Side-chain replacements in a nanobody against a DUF4232 protein

The starting design is a nanobody modelled against a DUF4232 domain-containing protein from Pseudofrankia, possibly just one domain of it. Every structure and binding effect described here is computed, with none measured. Numbering runs sequentially along each chain, not by an antibody scheme.

Target: MTVTACDGGDGSSVEPPVGTSTAGTSEPATPGTGGPTSPTGSASQGSGVGTTRPPTTAPAVPTCAASVLAAAIAGSEGAAGTVYTRITLTNNSSARCTLRGYPGASFADAAGNQLGAPADRTGNAGAAVVLAGGGKAEFTVLIAQTGALPGCDTPAGSTSAANLRVYPPDNTVALLVPMPQGQLACKSPSIHQLRVTSVAASR

Starting nanobody: QVQLVESGGGLVRTGGSLRLSCAASGSISGNLFTKWYRQAPGLQREWIATIEDSRNIYYASSVEGRFTGSRENEETVYLYLNNLEPEDTAVYYCEVFDLDEFKSYWGQGTQVTVSS

Computed backbone of the complex, before any changes:
């Protein structure tokens, strides 16, 4: 029996959503929407009148770098087979920055080693969120309970997760979020315990 | 607040089909994840399907291949029950998790009865 996500777990995965584990199938939404920023920009006249700036009219608000963000659990809600964990990302700098798209997430042990598969993406892509200094964005991590995931429902198939590693959208540096005592991670990289939503404005 | 109404249950013969719906109303956020459950008399509630978005739909093995979920819009989700058998007789419930309010809502259930 391949992986059965417990959230659905009682056999929801005759196969795990097979192709859906391919985080690589979805191109990440690139900042800038991938729209035709091309060229010729009949881009509106630059405000850079006093200099010969390229015709970029105003600089886009830059992407928030992981180095200026703090991640924290803001709440958890259990449903049968799934824990929904809200994570906030706080802009700790004084400058505005933007987040758009899906964070990366995985469990890690106390030494920081990844446990199990990285999270799949779920839910609709959201609009960009602009964070002023001190501003917050949030997203939800959906955590399947190991007790209902075949292959993870025994002591040999799971282990304690010390942290959640969170990669803000478009970032390669992770933020570590301590997990509550007793959180279990599925060890098998073929079992998809985690899903994440795109970032949205904090409530 | 989200308010839920399940509908579409009824009596059907073995081999028949039904379409259940889960309609959400009220303060709709547009970020709703829907799960379907059923509960036969004397048994615990059994998860049968999860519909997160058009790409992320999951089924319990007991119904995979026979039941199909779909999202019509932000408010309404369907569960198509095909090739029904007497063992599918149960009250069917939807649960909606509203990601913006971070809260679950449940409907009152709709009865499905499959006769031999």
């Amino acid at each position: 029996m391949t992986v059965t996500a417990c959230d659905g777990g009682d056999g929801s995965s005759v196969e795990p959503p097979v192709g859906t584990s391919t985080a690589g199938t979805s191109e990440p939404a690139t900042p800038g929407t991938g729209g035709p920023t091309s060229p010729t920009g009949s881009a509106s006249q630059g405000s850079g009148v006093g200099t010969t700036r390229p015709p970029t009219t105003a600089p886009a608000v830059p992407t928030c770098a992981a180095s200026v963000l703090a991640a924290a659990i803001a709440g958890s809600e259990g449903a049968a087979g799934t824990v929904y964990t809200r994570i906030t990302l706080t802009n700790n700098s004084s400058a505005r920055c933007t987040l758009r798209g899906y964070p990366g997430a995985s469990f890690a042990d106390a030494a920081g080693n990844q446990l199990g598969a990285p999270a799949d993406r779920t839910g609709n892509a959201g609009a960009a969120v602009v964070l002023a200094g001190g501003g917050k964005a949030e997203f939800t991590v959906l955590i399947a309970q190991t007790g209902a995931l075949p292959g993870c429902d025994t002591p040999a198939g799971s282990t304690s997760a010390a942290n959640l590693r969170v990669y803000p959208p478009d970032n390669t540096v992770a933020l570590l979020v301590p997990m509550p005592q007793g959180q279990l991670a599925c060890k098998s990289p073929s079992i998809h315990q985690l899903r994440v939503t795109s970032v949205a404005a904090s409530r | 607040q989200v308010q839920l109404v399940e509908s579409g249950g009824g009596l059907v013969r073995t081999g028949g089909s039904l379409r259940l719906s889960c309609a959400a109303s009220g303060s709709i956020s547009g970020n709703l994840f829907t799960k379907w459950y059923r509960q036969a008399p004397g048994l615990q509630r059994e998860w049968i399907a999860t519909i997160e978005d058009s790409r992320n739909i999951y089924y319990a093995s007991s119904v995979e291949g026979r039941f199909t979920g779909s999202r019509e819009n932000e408010e309404t989700v369907y569960l198509y029950l095909n090739n029904l058998e007497p063992e599918d007789t149960a009250v069917y419930y939807c649960e909606v998790f509203d990601l913006d309010e971070f809260k679950s809502y449940w409907g009152q259930g709709t009865q499905v009865t499959v006769s031999s």

The nanobody's CDR3 lies on the target's strands: F102 covers target G75 to E77 and Y84 to R86, F97 meets target E77 and Y84, and L99 rests on target T140 and T197. In CDR2, E52 forms a salt bridge with target R195, while E52, D53 and N56 hydrogen-bond to the target's R121 to G123 loop. CDR1's F33 leans on that loop too, and K35 and framework Y37 contact target A80. Each design modifies the best so far, called the reference, and all replacements are in the nanobody.

What follows from R to P at position 55 and L to Y at position 99? The design underperforms badly in silico, with no reliable pose. R55 in CDR2 only grazes the target, whereas L99 fits against target T140 and T197. A bulky tyrosine may crowd that spot, or proline may distort CDR2.

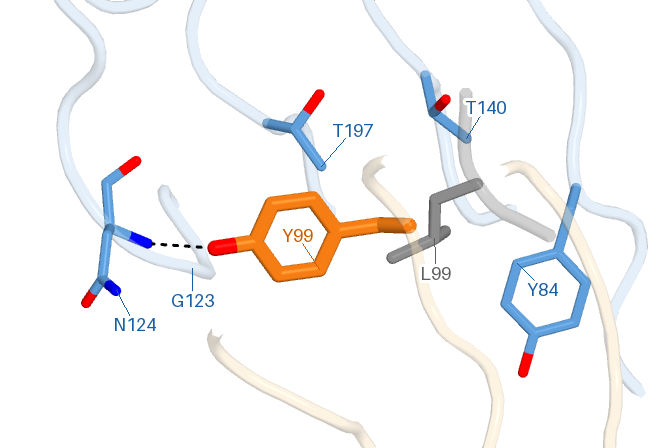
L to Y at position 99 near target T140 and T197, with the old side chain gray, the new one orange and target residues blue. Only one of the repeated predictions is pictured each time, with dashes for its possible hydrogen bonds; the discussion ignores those that don't recur across predictions.

How does the design fare with D to E at position 100 and S to R at position 104? It is predicted to bind more tightly and becomes the reference. Both sites are in CDR3, and neither had a firm contact. Now R104 hydrogen-bonds to the backbone of target G78, plausibly helped by its length, and the backbones of E100 and L99 bond to target R86. The pose shifts, costing K35 its bond to target A80.

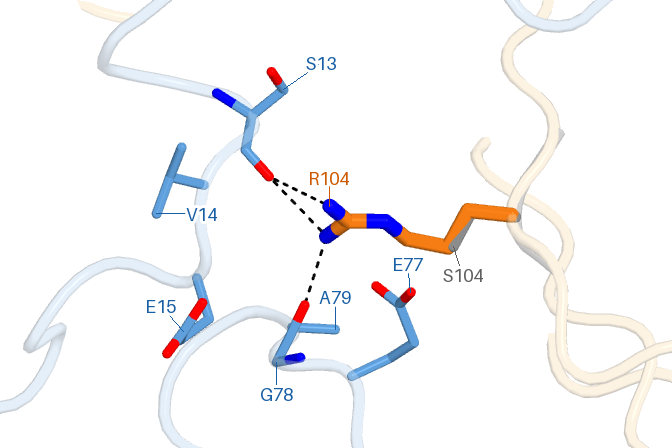
S to R at position 104, with target E77, G78 and A79.

What about E to D at position 52 with D to H at position 53? The pair is expected to reduce affinity sharply, and placement becomes uncertain. E52 reached target T122 and R195, and D53 bonded to the backbone of target G123. Aspartate keeps the charge at 52 but may be too short for the salt bridge, while histidine puts a ring against the target loop.

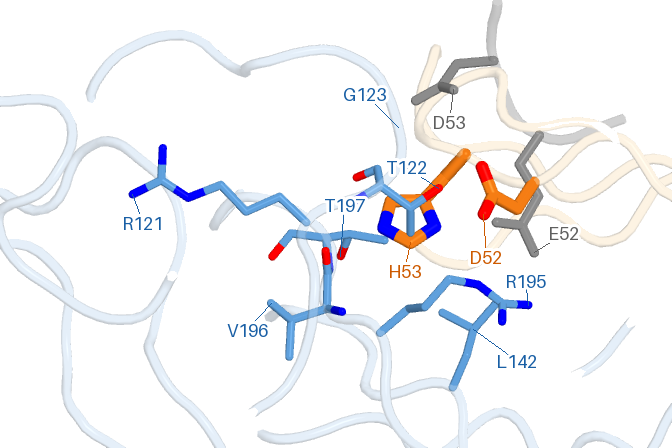
E to D at position 52 and D to H at position 53, with target T122, G123 and R195.

What happens with K to N at position 35 and D to N at position 53? Predicted binding is far weaker. N35 gains a hydrogen bond to target Y84 where lysine made only glancing contact, but N53 lets go of target G123. In the shifted pose, both CDR3 backbone bonds to target R86 also disappear, which probably outweighs the gain.

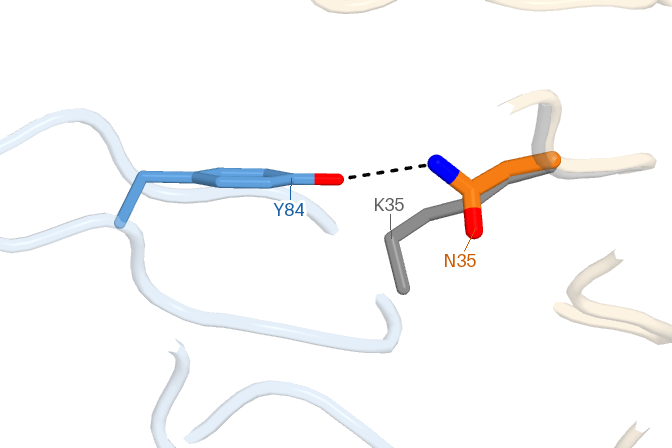
K to N at position 35, with target Y84.

Where do F to R at position 102 and R to K at position 104 lead? This design falls far below the reference in silico and lacks a dependable pose. F102 spread a flat, nonpolar ring across two target strands, and arginine would bring positive charge beside target R86. Lysine may also miss the bond that R104 made to target G78.

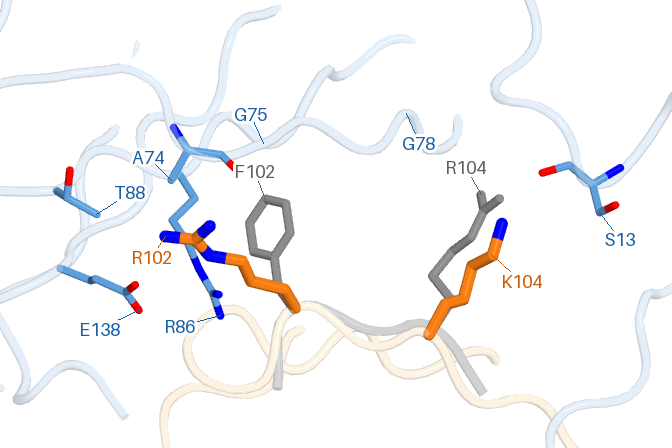
F to R at position 102 and R to K at position 104, with target G75, G78 and R86.

What is the effect of D to S at position 53 and F to M at position 102? Much weaker binding is predicted, with no clear docking position. Methionine is hydrophobic but lacks the flat face that F102 laid on the target's strands. Serine may be too short to maintain the bond from D53 to target G123.

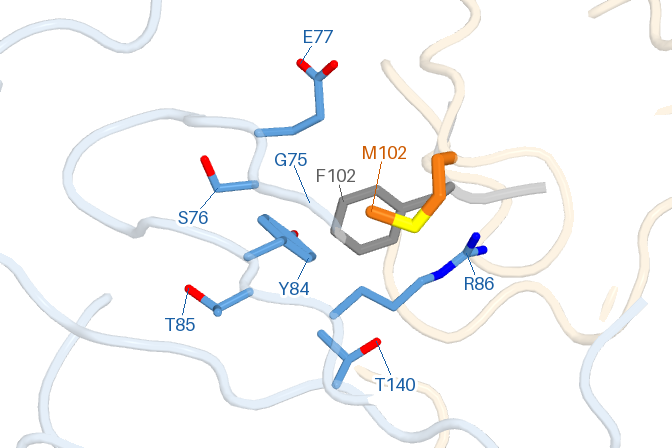
F to M at position 102, with target G75 to E77 and Y84 to R86.

How do T to V at position 50, F to I at position 97, L to R at position 99 and Y to W at position 105 act together? They are expected to reduce affinity greatly, and the complex is left unresolved. T50 and Y105 had no lasting target contact, so suspicion falls on the other two. Isoleucine removes the ring against target E77 and Y84, and arginine puts a charge where leucine met target T140 and T197.

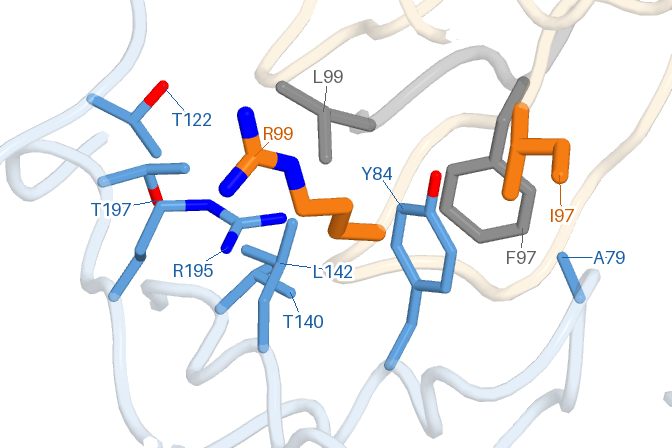
F to I at position 97 and L to R at position 99, with target Y84, T140 and T197.

What comes of E to S at position 52 and Y to R at position 58? The design underperforms heavily in silico and cannot be placed with confidence. Both original CDR2 residues engaged target R195, one by charge and one by packing. Removing the acid and adding a positive neighbour plausibly turns attraction into repulsion.

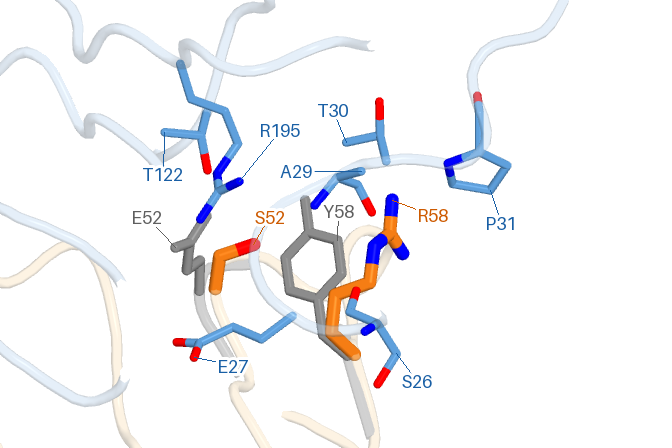
E to S at position 52 and Y to R at position 58, with target T122 and R195.

What if CDR3 takes F to L at position 97, E to D at position 101, F to L at position 102 and Y to R at position 105? It yields a design predicted to bind far more weakly, without a trustworthy pose. E101 only brushed target R86, and Y105 had no stable contact. The likelier cost is losing both rings around target E77 and Y84, where leucines offer less flat surface.

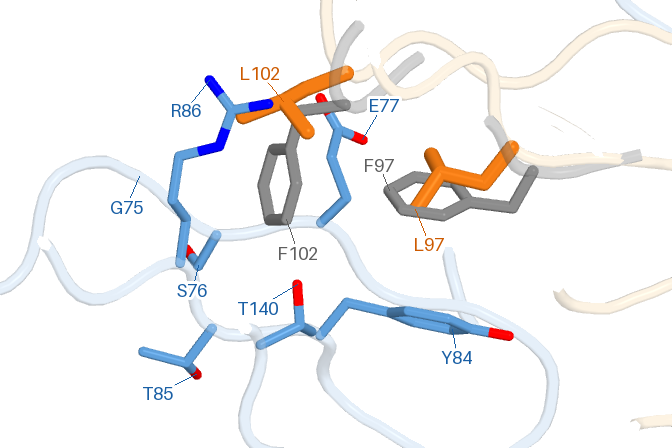
F to L at positions 97 and 102, with target E77, Y84 and R86.

How does N to L at position 56 combine with E to D at position 101? A large drop in affinity is expected, and no pose is convincing. Leucine cannot make the hydrogen bond from N56 to target T122, and aspartate shortens a side chain at the edge of target R86. These modest contacts do not readily explain so large a loss.

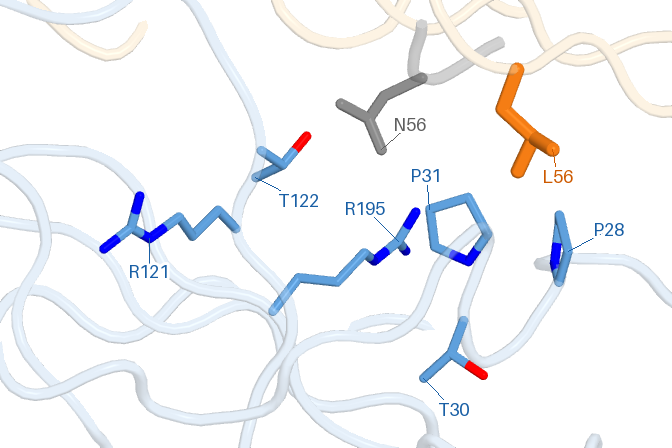
N to L at position 56, with target R121, T122 and R195.

What do Y to F at position 59 and F to D at position 102 bring? The design trails far behind in silico, its position on the target uncertain. Y59 in CDR2 had no persistent contact. Aspartate at 102 gives up the ring's broad packing and sets a negative charge near target E77, the more probable cause.

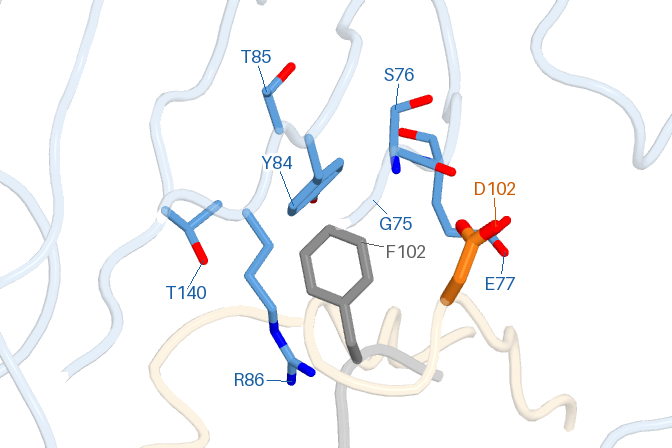
F to D at position 102, with target E77, Y84 and R86.

What results from D to Y at position 53 and Y to F at position 58? Binding is predicted to be much weaker, and no reliable arrangement emerges. Phenylalanine retains the ring that lay against target R195 and drops only a hydroxyl. The bigger change is tyrosine at 53, which may not fit where aspartate nestled against target G123.

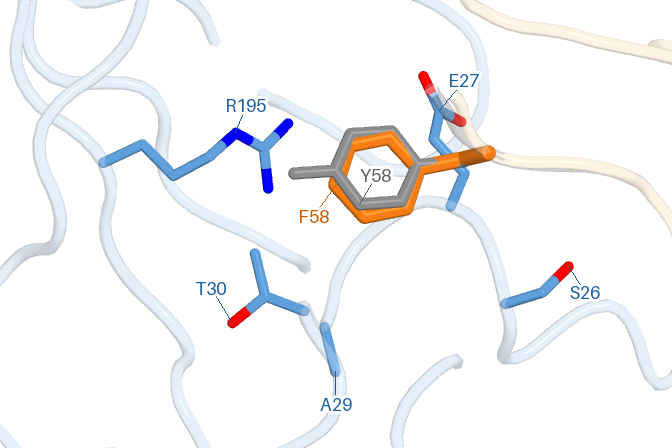
Y to F at position 58, with target R195.

What about E to G at position 100 and R to H at position 104? This design outperforms the reference in silico and takes its place. G100 keeps the backbone bond to target R86, which needs no side chain. H104 keeps the bond to target G78 and adds ring packing on target E77, A79 and Y84, a plausible source of the gain. As the pose shifts, nanobody E74 also bonds to target N124.

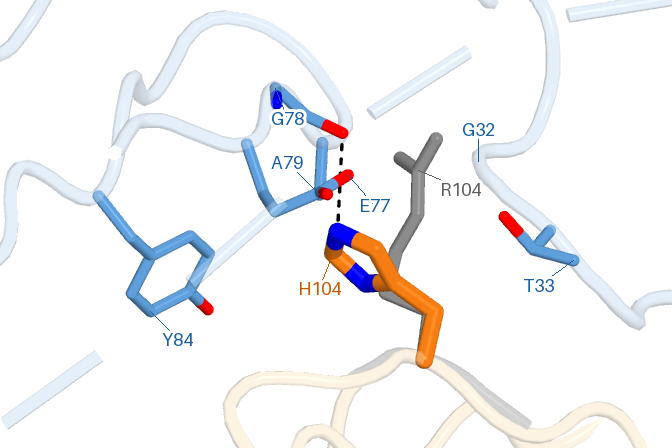
R to H at position 104, with target E77, G78, A79 and Y84.

How do Y to F at position 58, F to L at position 97, F to Y at position 102 and H to Q at position 104 turn out? They are expected to reduce affinity severely, leaving the pose in doubt. The rings at 97 and 104 both leave target E77 and Y84, and position 102 gains a hydroxyl in a closely packed site. Position 58 loses its hydroxyl near target R195. No single cause can be picked out.

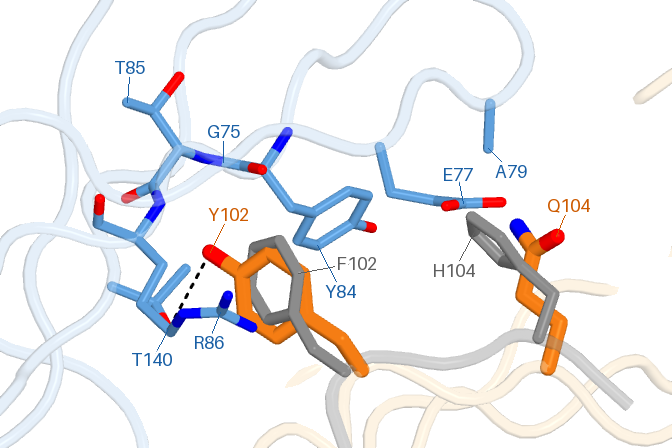
F to Y at position 102 and H to Q at position 104, with target E77, A79 and Y84.

What happens in CDR1 with G to D at position 30 and F to V at position 33? The design is predicted to bind more weakly, in a different pose. D30 touches target N124, where glycine had no regular contact. The smaller V33 meets target Y84 but gives up phenylalanine's packing on target T122, G123, L142 and T197, apparently a poor trade.

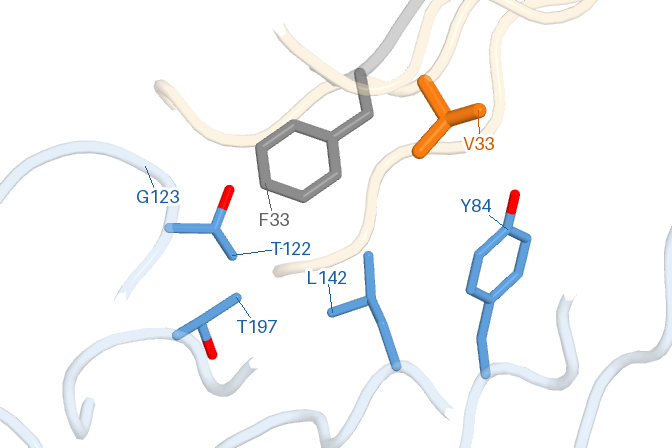
F to V at position 33, with target Y84, T122, L142 and T197.

What if G to D at position 30 and F to V at position 33 come with N to F at position 56 and H to R at position 104? The design strongly outperforms the reference in silico, and all four replacements carry forward. F56 exchanges a hydrogen bond to target T122 for packing on target D120, H192 and R195, side chains that suit an aromatic face. R104 forms a salt bridge with target E77 and still bonds to target G78.

In the shifted pose, V33 rests on target Y84, D30 hydrogen-bonds to target N124, and N31 bonds to target T122, while E52 and D53 lose their bonds to that loop. Since the CDR1 pair alone underperforms, the gain seems to need F56, R104 or both.

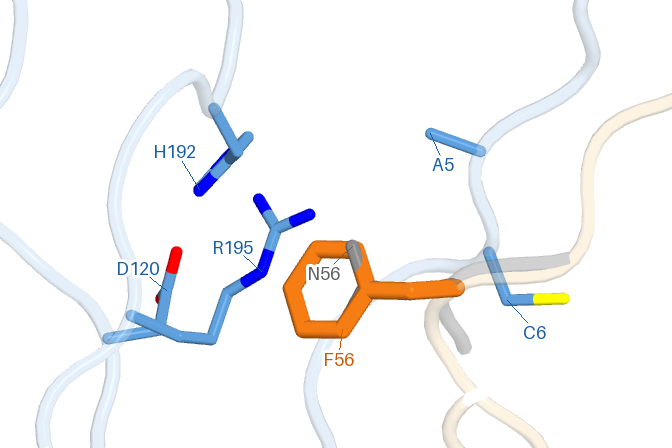
N to F at position 56, with target D120, H192 and R195.

What follows from F to G at position 97 and L to D at position 99? Predicted binding weakens drastically, and no pose is well supported. F97 covered target E77 and Y84, and L99 now lay on target Y84 and T197. Glycine likely leaves a cavity, while aspartate puts a charge into a largely nonpolar contact.

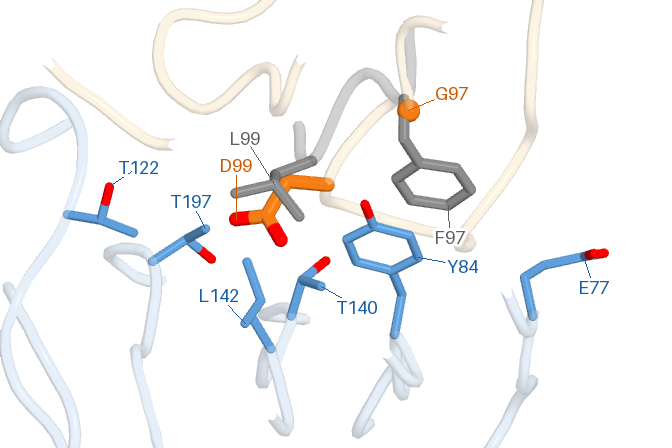
F to G at position 97 and L to D at position 99, with target E77, Y84 and T197.

How does the design respond to I to T at position 28 and R to K at position 104? The pair is expected to reduce affinity. Neither residue at 28 in CDR1 holds a target contact. K104 keeps the salt bridge to target E77 but loses the bond to target G78, suggesting that arginine's forked tip serves both better. The pose shifts, and N31 trades target T122 for G123, while E52 picks up target T82.

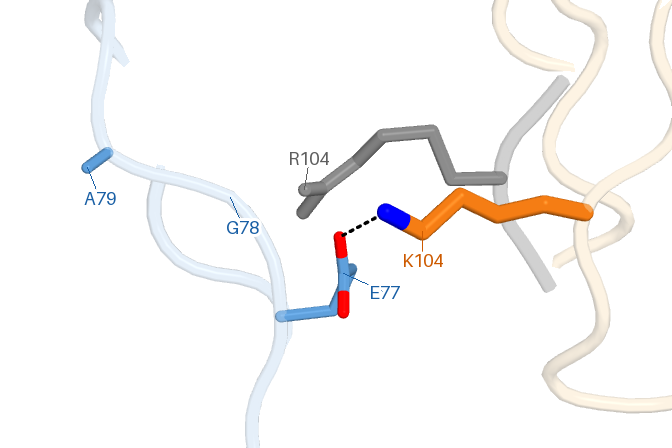
R to K at position 104, with target E77, G78 and A79.

The best design overall carries D30, V33, F56, G100 and R104. It has a confidently modelled interface and is predicted to bind far more tightly than the start.

Final nanobody: QVQLVESGGGLVRTGGSLRLSCAASGSISDNLVTKWYRQAPGLQREWIATIEDSRFIYYASSVEGRFTGSRENEETVYLYLNNLEPEDTAVYYCEVFDLGEFKRYWGQGTQVTVSS

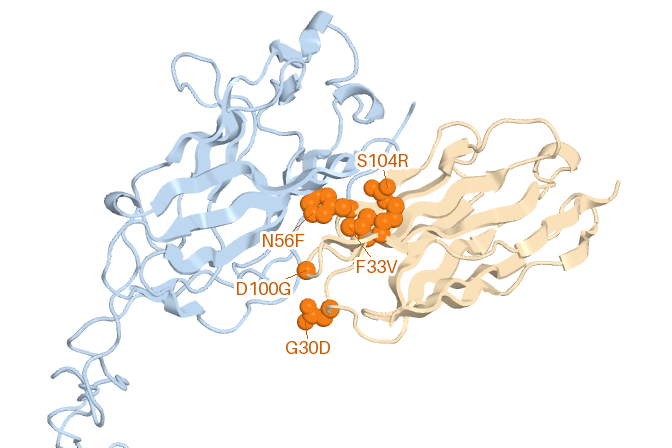
The final complex, with the target pale blue, the nanobody pale orange and side chains that differ from the start as orange spheres.

The predictions favor a nonpolar CDR3 core of F97, L99 and F102 on the target strands around Y84. Every design altering one of these fares far worse, though always with other replacements present. At the core's edge, they favor arginine at nanobody position 104 to engage both target E77 and G78. Glycine suffices at 100, and nanobody E101 pairs with target R203.

Around target R195, they favor the long acid E52 and an aromatic F56. The target's T122 to N124 loop suits the polar nanobody residues D30 and N31, while K35, Y37 and W47 hold target A80. The predictions argue against charges or lost rings in the core, against a shorter side chain at 52 or a positive one at 58, and against adopting D30 and V33 without their companion replacements.